Biochemist: The target is a carboxypeptidase regulatory-like domain-containing protein, with this sequence: MKRAVAVLLTLSAPLLAGTAGAATVGVVRGTVAGDTALDTRIGVWAVSPFGQPLQQLADAPLQDGKFALTLPTAAPAERLQFAVGERTSWPGLVDFAGTSVPLRATELKFFLYRDSNGNGQRDEGEALREVRPSVGKGELFVVWAATPATVSGAGGYQADLQAGWNTLVVEVRRPVRVQPYSGANVDINLGR

The starting design is a 64-residue minibinder: SGAREKRYYRRRARRLEAAIRRLRRRIRAVPGNEAIDEEYKEIAEQIEELKEALQEAIYLEELA

Computed backbone of the complex, before any changes:
């Protein structure tokens, strides 16, 4: 009696569920237009809800104004994770309407800095210069999500987040366009 | 002086909320054509900046 073992055979199928989502692009490649010092690096920091840099998570050198920045893969520490809600200031999210589930997230911002000794870390006392990499008319937006969620806002804003790191391009237009980053070369212009 | 500092940031947060409400009214009134898209984007960026400032003011009020 009982073929209960046969019912448990379905447990092996979910192992491929990770292929259902779009592949996450793990490297941001780009060009910085403008003069930079030879020891300049580009890095990503986890930031507070008001853009204060809290922890450097990845970096890359500039070489002839070009870079290839490998994005972090590890989940950020809990102290870097913040609730997403009405006051969230993500690009294009002008009037928050809600999330499909309660959501905690970590936003990354991009910075240029000097690294005179070549260890990958910002020199003590060196300023961070925030930059906002673009893809055409869109802005690159990198966010970690604790759970899959949809974030909605006015103007047609809708970000469909997977659990883990999401790399998106946000174009502020009507309707707002939020799309996965395709790996296209990003541009950073230091003039403004 | 902690109480005075809290009042300062609370007042600042209220002003920022009011400014955000005004900008939201403006952005809803922007005509939906390509000639005006730069105004829409500029106001959206201003709202983003004010929302960051609001969050900072709230944080500093709590800390004071």

What does the site look like?

Structural biologist: It is mostly loops, including the target's P49 to G51, much of E86 to F96, and the stretch around V172 to V176. Charged target residues such as K109, R132 and E139 also contribute. Every structure and outcome here is computed, with no binding measurements behind it.

Biochemist: Tell me plainly whether K41Y helps or harms binding.

Structural biologist: Neither, by the prediction. On the binder's second helix, lysine and tyrosine both rest against the target's V172. The binder's E45 gains a salt bridge to the target's R132, but also sits near the target's negative E139. The starting design remains the running best.

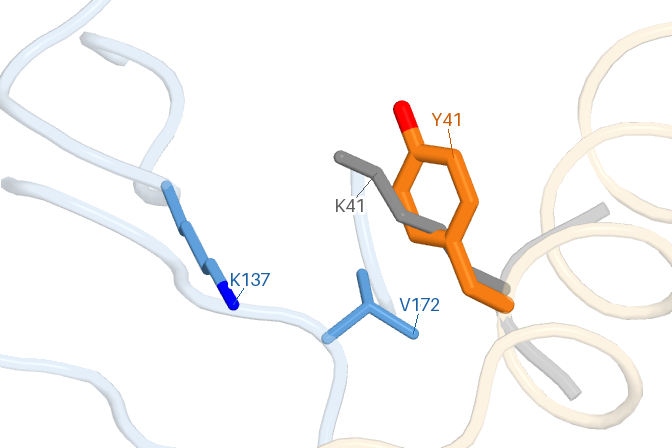
K41Y beside the target's K137 and V172, with the old side chain gray, the new one orange and target residues blue. The close-ups each come from a single predicted structure, whose polar contacts are dashed; a bond that most other predictions lack is treated as absent in the text.

Biochemist: E56F: good idea or bad idea?

Structural biologist: Neither, really. Predicted binding holds steady. This second-helix glutamate already lies against the target's F50, and phenylalanine does the same. Pairing aromatic rings brings no evident advantage here, so E56 stays.

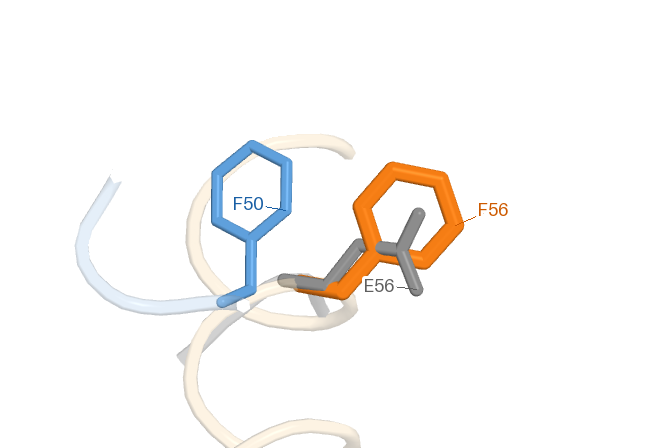
E56F next to the target's F50.

Biochemist: In which direction does E17F+P31W+I58L push binding?

Structural biologist: Sharply downward, in the model. In the binder's loop, P31 hydrogen-bonds through its backbone to the target's R174. Tryptophan loses that bond and leans on the target's G155, R174 and P175. On the first helix, E17 grazes the target's R87, while phenylalanine finds no lasting partner. On the second, leucine at 58 keeps isoleucine's contact with R87.

Elsewhere, the binder's L54 leaves R87, while its I27 and Y40 gain contact with the target's V94 and R173, respectively. A bulky ring replacing a rigid proline may disturb the loop, but no mutation can be blamed individually. None is kept.

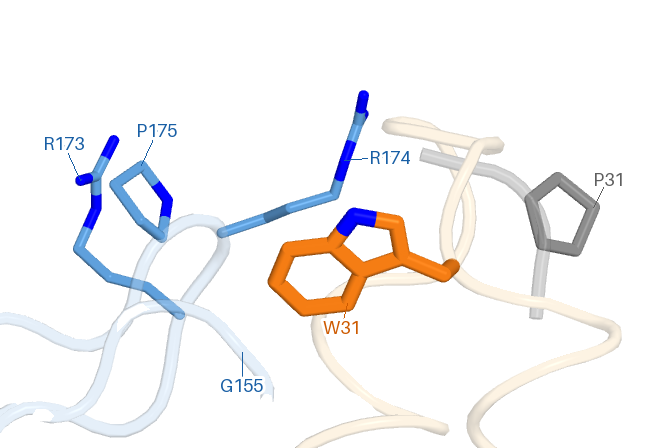
P31W with the target's G155, R173, R174 and P175, the old binder overlaid on the new pose.

Biochemist: Can G32Q be regarded as beneficial for engaging the target?

Structural biologist: No, it is predicted to be inconsequential. This loop glycine only brushes the target's R174. Glutamine supplies a side chain that lies against it, but the fuller contact makes no clear difference, and G32 stays.

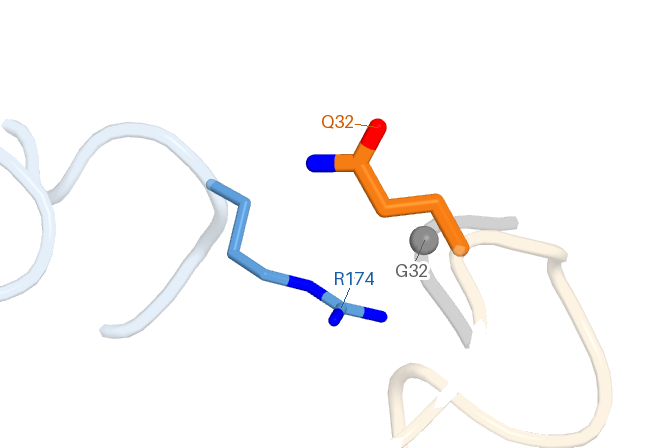
G32Q beside the target's R174.

Biochemist: Does E48R damage the interface?

Structural biologist: No, it is expected to benefit binding. On the second helix, E48 touches the target's S89 and forms a salt bridge with its R132. Arginine keeps the S89 contact, reaches the target's P91 and pairs with its E139 instead, while the binder's E45 takes over the bridge to R132.

The arginine does sit near the target's positive K109 and R132, but the added packing and rearranged charge pairs seem to outweigh that. This mutant becomes the running best.

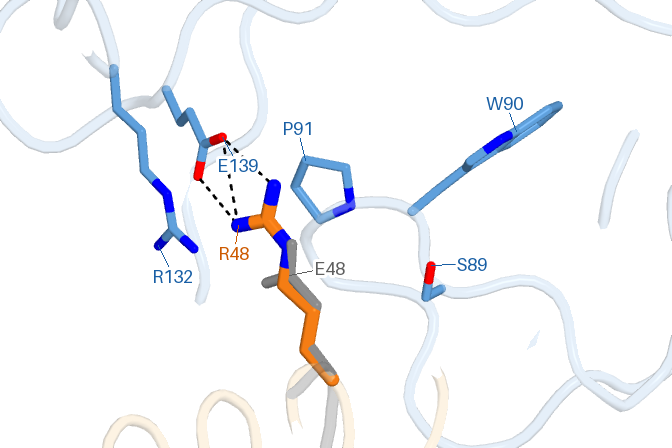
E48R among the target's S89, W90, P91, R132 and E139.

Biochemist: Does K51L help or harm?

Structural biologist: It helps, according to the prediction. This second-helix lysine hydrogen-bonds to the backbone of the target's T88 and L93 and touches its S89. Leucine gives up those bonds and settles against the target's R87 and S89. Stripping water from a charged amine is costly, and the bonds may not repay that cost, whereas leucine can fit against the carbon portions of polar residues. K51L joins E48R in the running best.

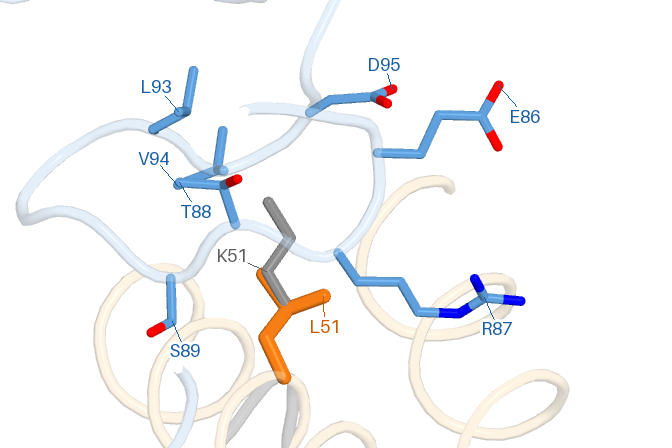
K51L with the target's E86, R87, T88, S89, L93, V94 and D95.

Biochemist: Is N33G a good or bad idea for binding?

Structural biologist: Neither; modelled binding is about the same. The asparagine in the binder's loop has no persistent contact with the target, and glycine only skims the target's R174. The position appears peripheral, and N33 stays.

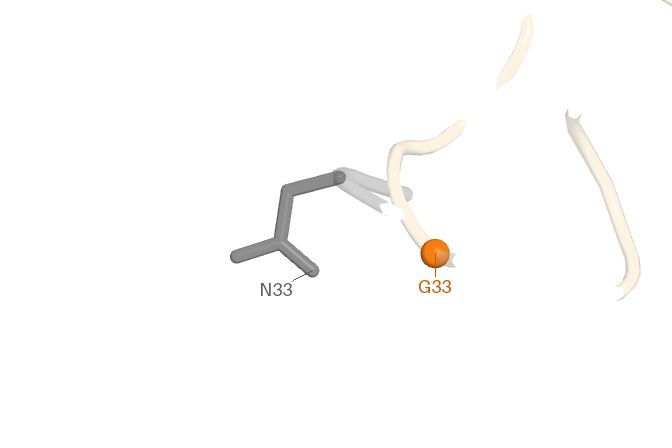
N33G, with no target residue near enough to be drawn.

Biochemist: Which way does R48N move binding?

Structural biologist: Downward, in the prediction. The binder loses arginine's salt bridge to the target's E139 and its close fit against S89 and P91. Short, neutral asparagine makes only glancing contact along the target's S89 to V94, and the binder's I27 comes away from V94. Both glutamate and arginine reach a charged partner from here, so reach and pairing probably matter. R48 is retained.

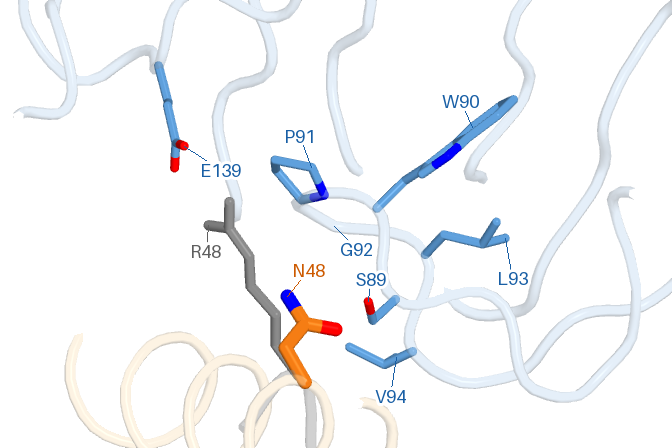
R48N with the target's S89 to V94 and E139.

Biochemist: Would you call R28A+I36A+Q55N beneficial?

Structural biologist: Yes, computed binding improves. On the second helix, Q55 touches the target's P49, F50 and R87 and hydrogen-bonds to the R87 backbone. The shorter asparagine keeps that bond, stays against P49 and F50, and adds hydrogen bonds to the P49 backbone and the R87 side chain.

On the first helix, R28A gives up a salt bridge to the target's D95, but the binder's backbone at 27 and 28 now bonds to the target's R174, while the bond from the binder's P31 disappears. Position 36, on the second helix, has no stable target contact either way. The binder's D37 switches its salt bridge from R174 to the target's R173, and its E17 loses a bridge to R87.

A better hydrogen-bond arrangement plausibly explains the gain, though the mutations' shares can't be separated. All three enter the running best.

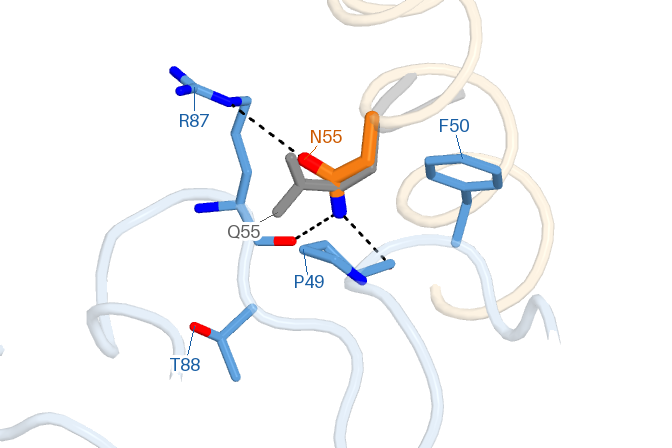
Q55N beside the target's P49, F50, R87 and T88.

Biochemist: Can you tell me whether R24K+Y40R+N55L damages the interface?

Structural biologist: Yes, binding is predicted to suffer. On the first helix, lysine at 24 keeps the salt bridge to the target's D95 but loses arginine's bond to the V94 backbone. On the second, Y40 spreads across the target's V172, R173, R174 and V176, whereas arginine retains only R174, placing like charges together. Leucine at 55 touches the target's P49, F50 and R87, but its side chain cannot hydrogen-bond.

The binder also loses the backbone bonds from I27 and A28 and the salt bridge from D37. Its E17 regains the bridge to R87, and its K41 and A44 meet V172, apparently without compensating. Any of the mutations could contribute, and none is carried forward.

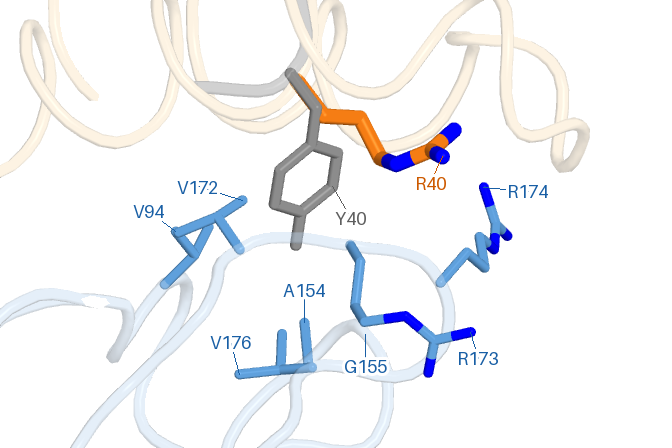
Y40R among the target's V94, A154, G155, V172, R173, R174 and V176.

Biochemist: Plainly, does N55D help or harm binding?

Structural biologist: Neither, in the model. Aspartate stays against the target's P49 and F50 and exchanges asparagine's hydrogen bonds for a salt bridge with the target's R87. The side chains are similar in size, and the exchange seems roughly even. N55 stays.

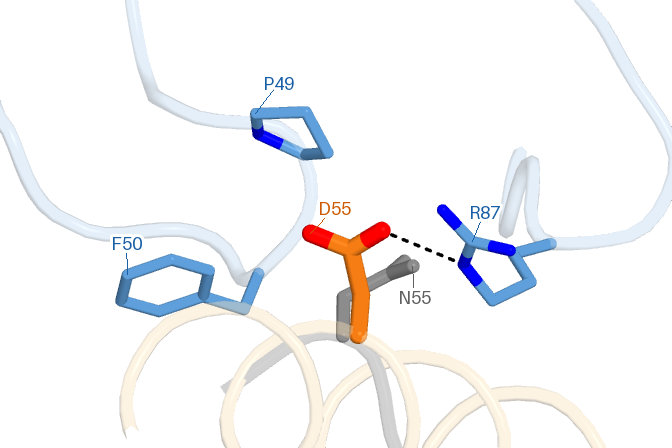
N55D with the target's P49, F50 and R87.

Biochemist: And E52K, good idea or bad?

Structural biologist: Neither; expected binding holds steady. On the second helix, E52 touches the target's F50 and pairs with its K109. Lysine keeps the F50 contact but brings positive charge near the target's K109 and R132. A new bridge from the binder's E49 to R132 may offset that. The running best keeps E52.

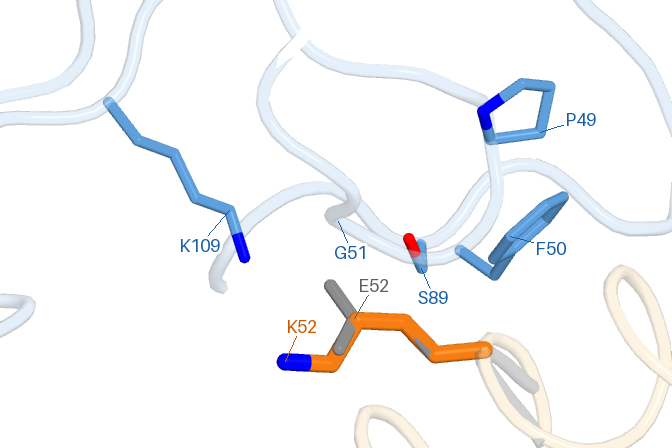
E52K near the target's P49, F50, G51, S89 and K109.

Biochemist: In which direction does R24Q push binding?

Structural biologist: Nowhere much, by the prediction. Glutamine loses the salt bridge with the target's D95 but still lies against that residue and hydrogen-bonds to the target's V94 backbone. That suggests the charge is dispensable while those contacts survive. R24 stays.

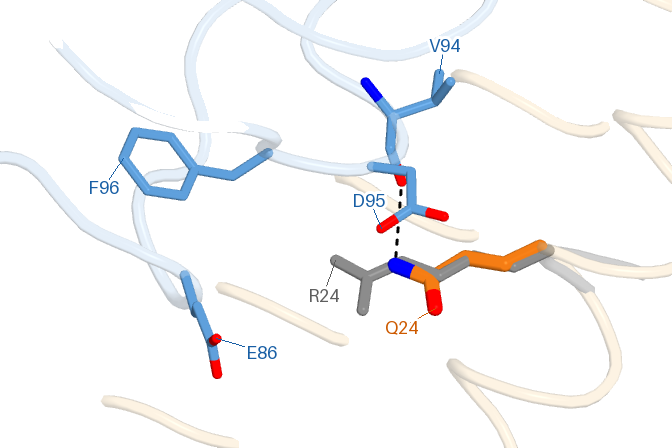
R24Q beside the target's E86, V94, D95 and F96.

Biochemist: Can E56M be counted as beneficial?

Structural biologist: No, its computed effect is negligible. Methionine rests on the target's F50, just as glutamate and phenylalanine do. This position seems to tolerate quite different chemistry, and the running best is unchanged.

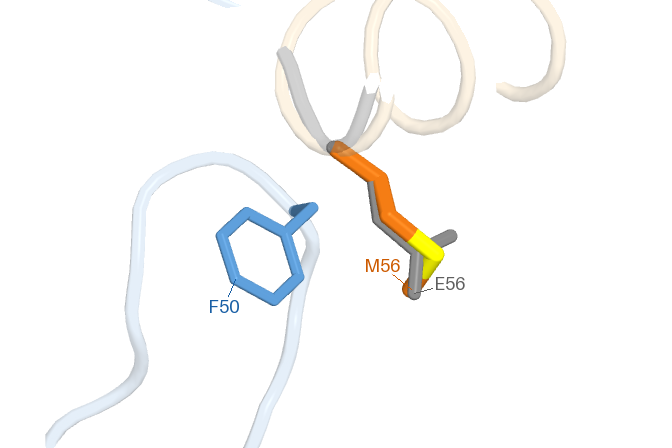
E56M next to the target's F50.

Biochemist: Would A44F+E45Q+E52W damage the interface?

Structural biologist: Yes, predicted binding suffers badly. All three sit on the second helix. A44 scarcely reaches the target's V94 and V172, while phenylalanine presses against both, plus G92 and V176. Glutamine at 45 removes a like charge near the target's E139 but forfeits the bridge to its R132. Tryptophan at 52 stays on the target's F50 and trades the K109 bridge for a hydrogen bond to S89.

The binder's D37 also loses the target's R173, and its Y40 loses V176. Added bulk may shift the helix while lost charge pairs loosen it, but the causes aren't isolated. This mutant is set aside.

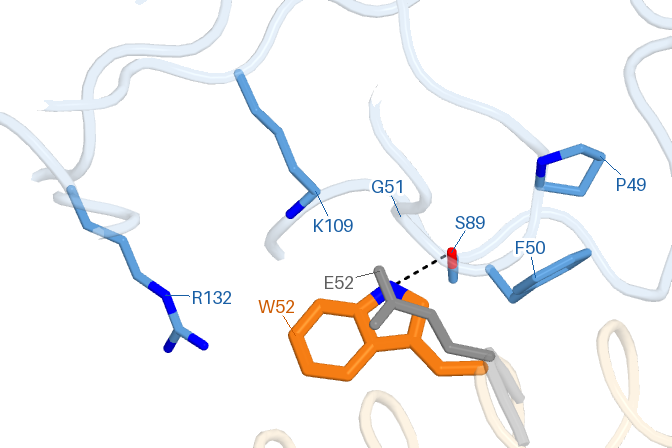
E52W with the target's P49, F50, G51, S89, K109 and R132.

Biochemist: Which design is best overall?

Structural biologist: The one carrying R28A+I36A+E48R+K51L+Q55N. It is predicted to bind far better than the start, with a confidently modelled interface. Its sequence is: SGAREKRYYRRRARRLEAAIRRLRRRIAAVPGNEAADEEYKEIAEQIRELLEALNEAIYLEELA

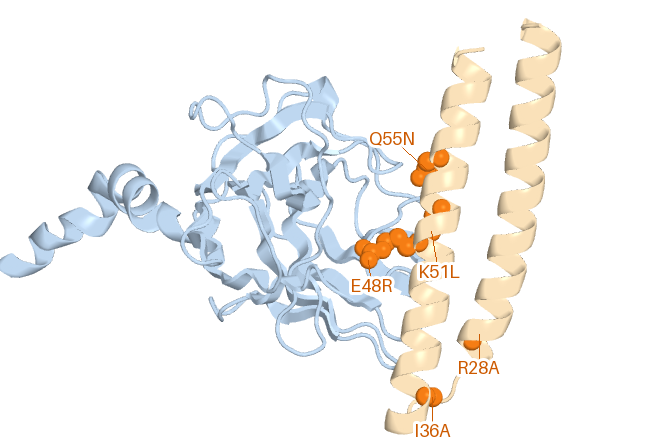
The whole final complex, with the target pale blue, the binder pale orange and side chains that differ from the start as orange spheres.

Biochemist: So what does this target want from a binder?

Structural biologist: The predictions most clearly favor a long, positive side chain at binder position 48, reaching the target's P91 and E139, and a nonpolar leucine at 51, against its R87 and S89. At 55 they suggest a short polar residue, asparagine or aspartate, engaging R87.

Support for the rest is less direct. The favored design lays the binder's aromatic Y40 across the target's V172 to V176 loop and offers backbone hydrogen bonds from 27, 28 and 30 to R174. The binder's acidic D37, E45 and E52 pair with the target's R173, R132 and K109, respectively, though the last pairing appears replaceable. Arginine or glutamine at 24 bonds to the target's V94 backbone. Hydrophobic binder residues complete the surface: I27 and I47 on V94, L54 and I58 on R87, and Y59 on F50.

The predictions argue against a short, neutral residue at 48, and against combinations that put bulky rings at 31, or at 44 and 52, or that remove both the ring at 40 and the polar group at 55. The substitutions at 32, 33, 41 and 56 bring no clear predicted gain, so extra contact alone is a poor guide to improvement.